# Fitting a minibinder to MepB

A tryptophan, the largest of the amino acids, sits on a strand of the bacterial protein MepB, in a site ringed by lysines and arginines. MepB is the target here, and the binder is an 85-residue miniprotein.

Target sequence: MPSLNTNTPLPEILNVLFDKSSFEVSAFANEPESKEYDACRFKLNGQSIVYRSAKVTPKKAGQFVTFWKRNIEGITEPLHENDPFDFYIISVTSETKRGQFIVPKSILIEKGIVATHAKDGKRGFRVYPPWDAPTSKQAEKTQKWQIEYFVEITSNPNLMHVQQLLSI

Starting binder: GKLTAEEYEAIIEELEEIEDDIDADSAFLEYLRKKYEALVAKGSKAAKILLKAVYRAQNTKDDDDNEPYADLFATLDDLKYLENQ

Computed backbone of the complex, before any changes:
Amino acid sequence: MPSLNTNTPLPEILNVLFDKSSFEVSAFANEPESKEYDACRFKLNGQSIVYRSAKVTPKKAGQFVTFWKRNIEGITEPLHENDPFDFYIISVTSETKRGQFIVPKSILIEKGIVATHAKDGKRGFRVYPPWDAPTSKQAEKTQKWQIEYFVEITSNPNLMHVQQLLSI
Amino acid sequence: GKLTAEEYEAIIEELEEIEDDIDADSAFLEYLRKKYEALVAKGSKAAKILLKAVYRAQNTKDDDDNEPYADLFATLDDLKYLENQ
């Protein structure tokens, strides 16, 4: 079995999903920025993952998460379709529930989050787990598509759904 | 021209109020637009970057996403990053 980077531990929530599966985690690295969102990158069975924990904010439903890089001038930019990653994994929590969105880059492009040659992207956005109640029509529409990529973290998570989301 | 230390501090305080809420209203965005346009007229490159983010926040029509202020938060982070260079 290839070993993890023994000096760079995974976020604890990821261990719940991946310890009990055939998934191999490698190439773990914390990112130098967005540390309040637990920003890191790693590979999962060779697929490149960008990882964040989202934040609950006091005035809006849903949870906010950053998704940017810095250019050579030191200015933030959206991630781009040509950037080397395959999936964005976003952890969300409440008082009693935890879960993860596992979103392929192709969907992030379709939804205008990842930039393309023809369209700009976003440097941050909201995610809506099933237990959050959106308060606008736009947020309900967003939650509807996002939930297709959601896995709740319980004592017995749906590992088949995780494998399907990662295109196994 | 660069921002003075006092101008920088005032901008940071204003943007930190938005960051805490992640919900700036249109009146506050209009106030920032006017302020940053004045600083751009004085030659501020930092204000030019901030103004671009304010324009995007004011003009984003969000059919699939209700985070028009994400660019302002990224710009606040840009200011903090550049200050620490």

Nothing has been measured: all structures and effects on binding are a model's predictions. Each mutant is built on the current lead, the best design so far, and every replacement is in the binder. The starting design has no reliable bound pose.

## The binder's loops and helices

With E67→D in place, in a binder loop, predicted binding is weaker than for the starting design. Aspartate keeps the charge on a shorter side chain, but neither design docks convincingly, so no contact explains the difference.

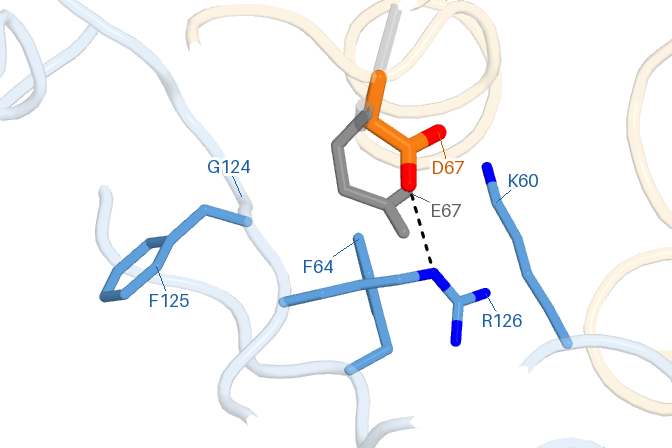
E67→D near target K60, F64 and R126, with the old side chain gray, the new one orange and target residues blue. In every panel, a dashed line is a polar contact in that particular model; the discussion ignores those that don't recur across predictions.

The outcome of D21→E in helix 1 with I49→R in helix 3 is a predicted gain in binding. A credible pose appears, in which E21 grazes target P58 and K59 while R49 rests against target I75. Both side chains are longer and may reach the surface more easily, though neither can take the credit alone. This mutant becomes the current lead.

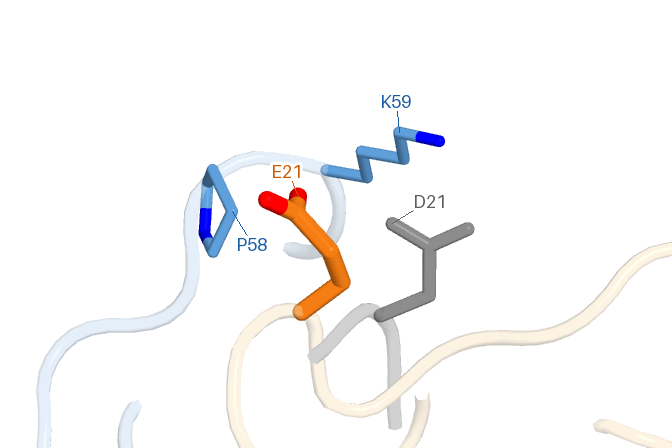
D21→E beside target P58 and K59.

D78→N, in helix 4, is expected to bind more loosely than the current lead. The aspartate forms a salt bridge with target R70, packs against target I75 and T76, and hydrogen-bonds to both the side chain and backbone of T76. Asparagine is similar in shape but neutral, and the pose becomes uncertain, suggesting that the charge matters.

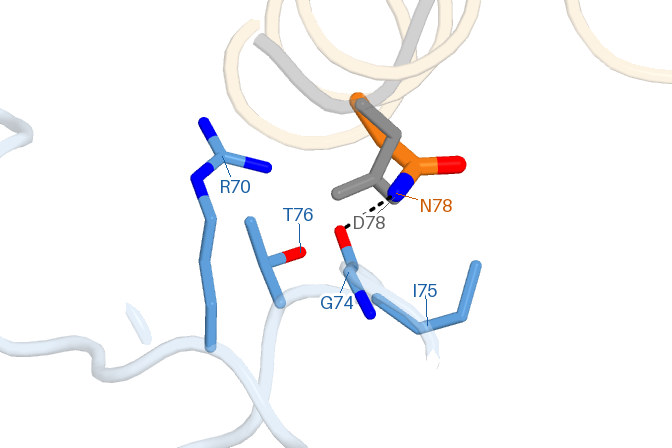
D78→N with target R70, G74, I75 and T76.

## The acidic loops

The model places D23→Y with D64→W, both in loops, below the current lead. D23 pairs with target K59, while D64 hydrogen-bonds to target Y128 and lies against it and A139. The mutant has no dependable pose. Either lost charge or added bulk could be responsible, at either position.

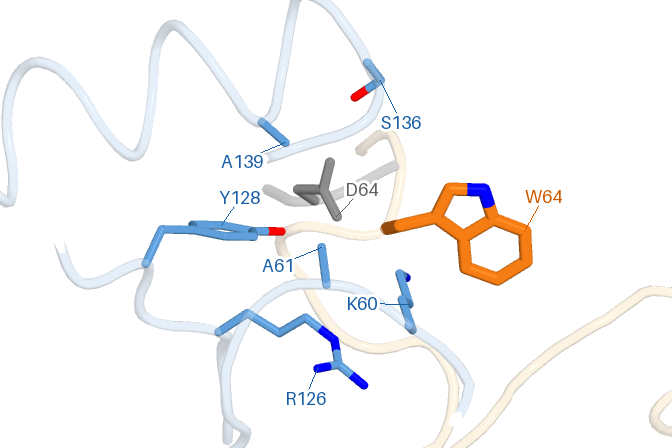
D64→W near target Y128, S136 and A139.

The mutant combining E19→W in helix 1 with the loop replacements D62→W, D63→H and D65→H is predicted to lose affinity. Removing E19 might relieve repulsion from target E36. However, D62 forms a salt bridge with target K60, D63 touches target Q138, and D65 hydrogen-bonds to Q138 and, through backbone, to target K122. With four acids replaced by rings, the model cannot settle on a pose, and the cause cannot be narrowed to one.

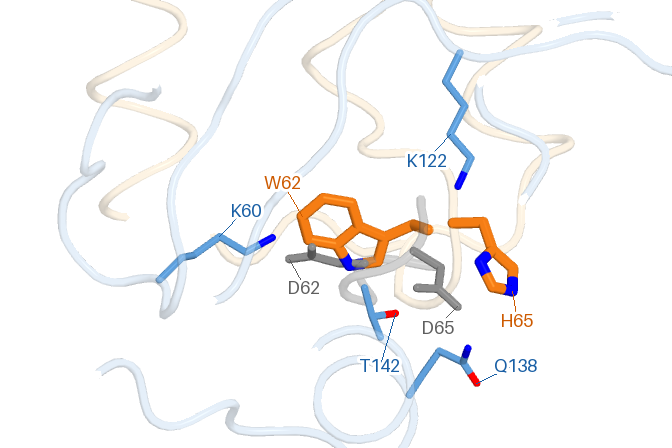
D65→H and D62→W with target K60, K122, Q138 and T142.

What E67→D with D77→M in helix 4 produces is essentially unaltered predicted binding. E67 bridges to target K60 and R126 and packs on target F64, whereas D67 keeps only the R126 bridge. M77 still lies against target W68, the site's tryptophan, and adds a backbone hydrogen bond to target R70. Binder D23 also gains contacts with target T57 and K60. Gains and losses may cancel, and the current lead stays.

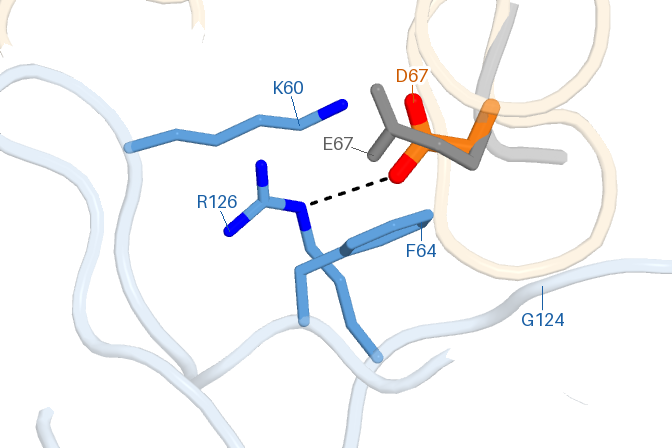
E67→D with target K60, F64, G124 and R126.

## The end of helix 4

With L82→F in place, predicted binding is stronger than for the current lead. Leucine only brushes target E73, G74 and I75, while phenylalanine packs against G74 and I75. Glycine has no side chain, so it plausibly leaves a flat spot that a ring can cover. Although binder D65 loses its backbone hydrogen bond to target K122, F82 is carried forward.

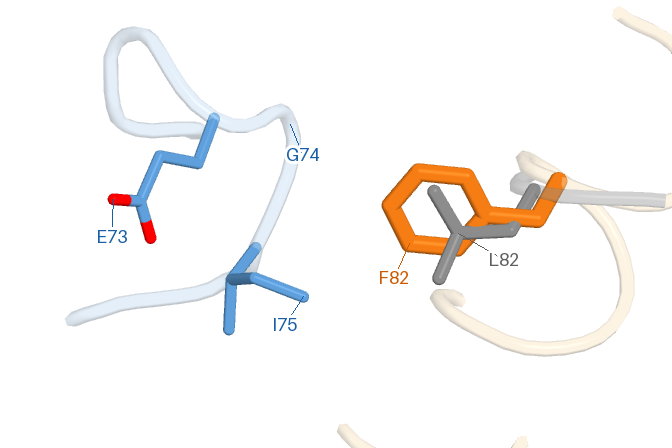
L82→F against target E73, G74 and I75.

## Around target K122 and R126

The outcome of D65→Y is a large predicted loss of binding. In the current lead, this loop aspartate only skims target I113, K122, G124, F125 and W145. That might look like room to fill, yet the tyrosine mutant has no reliable pose. A small acid probably suits this spot beside a lysine better than a bulky ring.

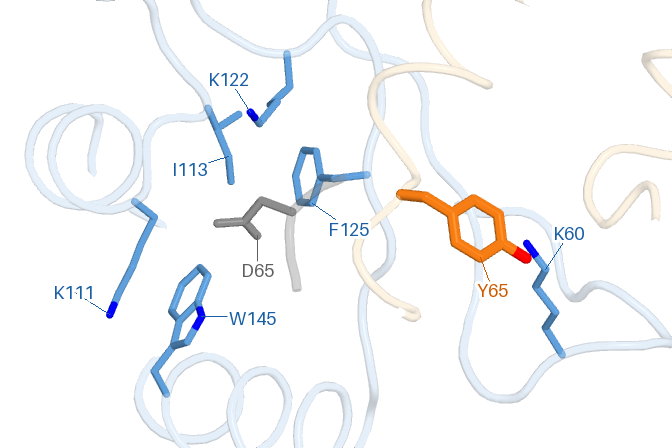
D65→Y laid onto the earlier design's pose, near target K111, I113, K122, F125 and W145.

E67→P is expected to bind far more loosely than the current lead. The glutamate's salt bridges to target K60 and R126 cannot be made by proline, which also restricts the backbone and lacks an amide hydrogen. Any of these may explain why the pose dissolves.

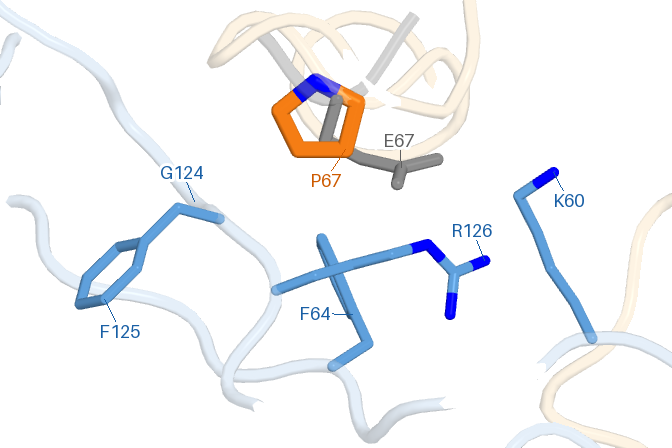
E67→P with target K60, F64 and R126.

The model places the combination of E13→S, E19→H, E67→D and D77→S above the current lead. Position 13, in helix 1, makes no lasting target contact either way. H19 exchanges an unfavorable approach to target E36 for packing and a hydrogen bond with target Y37. D67 gives up target K60 but holds R126 and F64.

S77 stays against target W68 and trades a salt bridge with target R70 for a hydrogen bond, shedding a like-charge encounter with target E33. Binder D65 gains a salt bridge to target K122. Relief of repulsion is a reasonable explanation, but no replacement is isolated. All four enter the current lead.

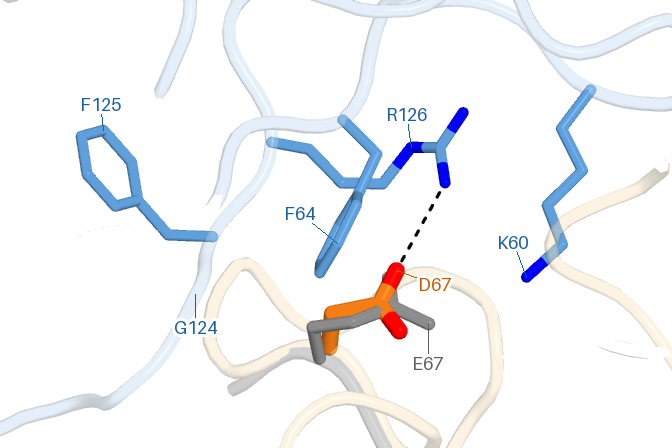
E67→D with target K60, F64, F125 and R126.

## Helix 4 and the target's K59–K60 loop

The D78→N mutant, built on this newer lead, is predicted to lose much of its affinity. Again the aspartate ties together target R70, I75 and T76, and again the amide leaves no trustworthy pose. The same direction in two backgrounds strengthens the case for a negative charge here.

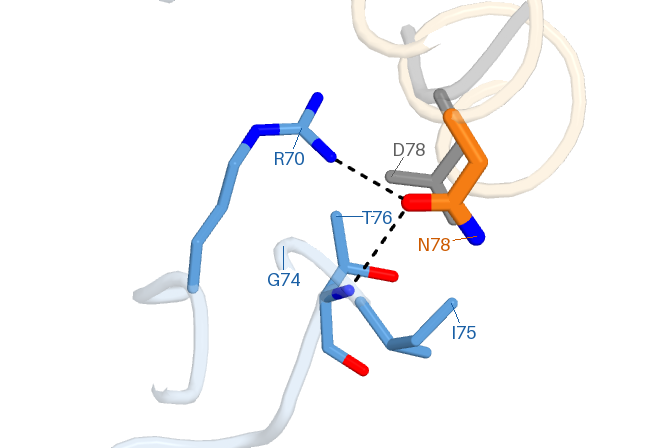
D78→N beside target R70, I75 and T76.

What D23→E produces is much weaker predicted binding. The loop aspartate makes only glancing contact with target K59 and K60 in this lead, yet one extra methylene leaves the docking uncertain. Those contacts do not explain so large an effect; aspartate may help shape the binder's own loop.

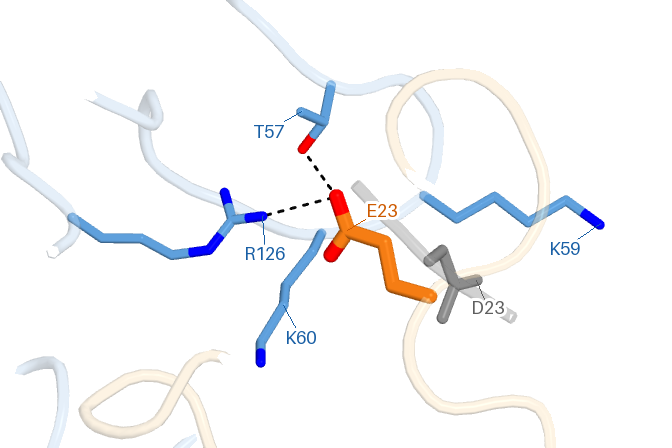
D23→E near target T57, K59, K60 and R126.

With A74→G in place, predicted binding is about the same as for the current lead. The alanine, in helix 4, packs against target W68 and R123. Glycine loses that packing but shows a backbone hydrogen bond to target T76, which may compensate. Alanine is retained.

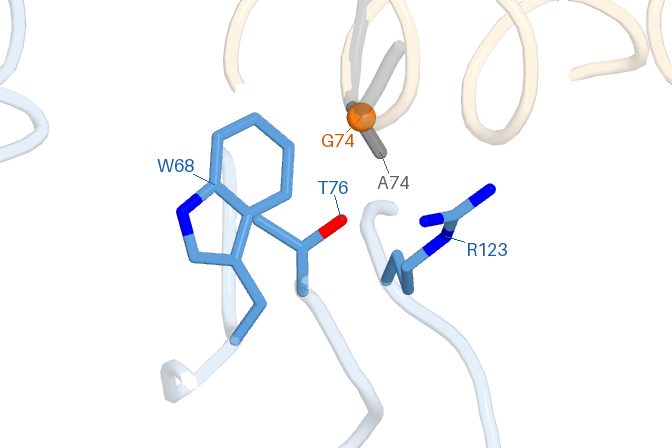
A74→G with target W68, T76 and R123.

The outcome of E21→D with F73→Y in helix 4 is a large predicted loss of binding. Both acids form a salt bridge with target K59, both rings pack on target F64 and W68, and binder D23 even gains contact with target K60. The contacts leave the loss unexplained. Burying tyrosine's hydroxyl could be costly, but the shorter acid could also be responsible.

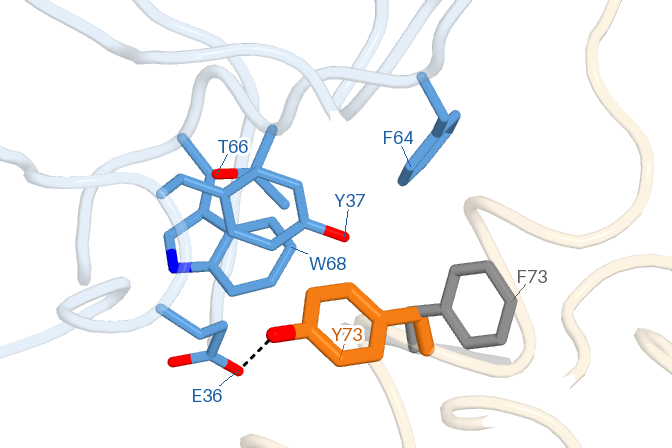
F73→Y with target Y37, F64, T66 and W68.

Y81→E, in helix 4, is expected to bind far more loosely than the current lead. Tyrosine lies against target R70 and G74. Glutamate might seem a natural partner for arginine, but no convincing pose survives. This position probably needs the ring's broad surface more than another charge.

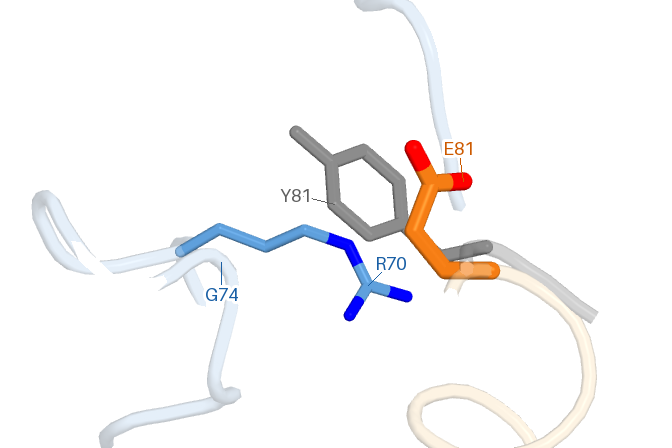
Y81→E beside target R70 and G74.

## Around target S136 and K122

The model places D62→E above the current lead. The loop aspartate only grazes target K60, whereas the longer glutamate packs against target S136. Elsewhere, binder D23 gains a salt bridge to K60, and binder D65 gains hydrogen bonds to target K122 and Q138. The added reach seems to help seat the neighboring loops, and E62 is carried forward.

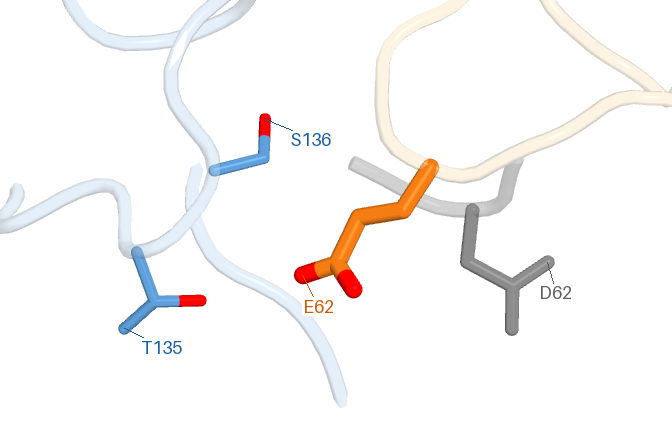
D62→E near target T135 and S136, with the old binder laid onto the new pose.

The mutant with E14→M in helix 1 and N66→G in a loop is predicted to lose much of its affinity. Position 14 has no steady target contact, and position 66 just brushes target K122, before and after. However, binder D23 loses its bridge to target K60 while gaining contact with K59, binder E62 leaves target S136, and binder D65 loses its backbone bond to K122. Glycine may loosen the loop, though the methionine cannot be excluded.

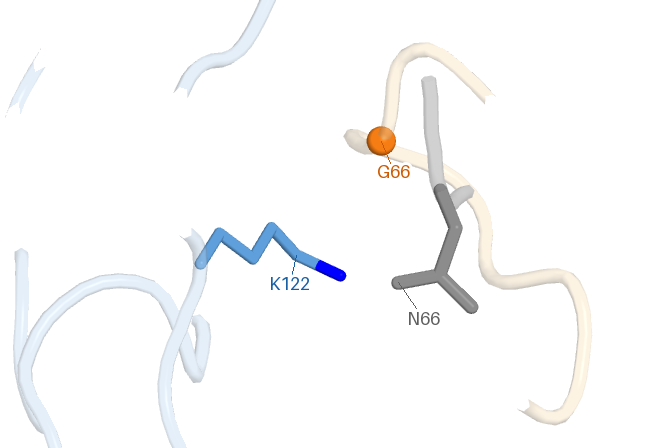
N66→G beside target K122.

## What MepB wants from a binder

The best design is the D62→E mutant, which also carries E13→S, E19→H, D21→E, I49→R, E67→D, D77→S and L82→F. Its modelled interface is confident, and its predicted binding is far better than the start's.

Final binder: GKLTAEEYEAIISELEEIHDEIDADSAFLEYLRKKYEALVAKGSKAAKRLLKAVYRAQNTKEDDDNDPYADLFATLSDLKYFENQ

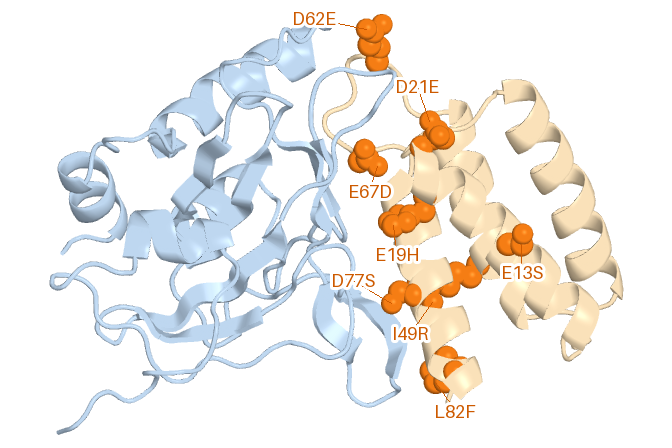
The final complex, with the target pale blue, the binder pale orange and side chains that differ from the start as orange spheres.

The predictions favor a helix 4 that covers the target's aromatic strand residues and the patch beside them. Binder F73 lies on target F64 and W68, with small residues at binder positions 70, 74 and 77 nearby. The rings of binder Y81 and F82 cover target G74 and its neighbors. Between these groups, binder D78 supplies the best-supported charge, engaging target R70 and T76.

In the binder's loops, the predictions favor acids of particular lengths: D23 for target K60, E62 for target S136, and D65 for target K122 and Q138. Position 67 offers an acid to target R126, with no clear preference for aspartate over glutamate. Near target E33 and E36, neutral polar residues such as binder S77 and H19 appear suitable, though they are only tested together.

The predictions argue against neutralizing binder D78, lengthening D23, placing a ring at 65 or proline at 67, and trading the ring at 81 for an acid. Even a residue that seems hardly to touch MepB can be costly to replace.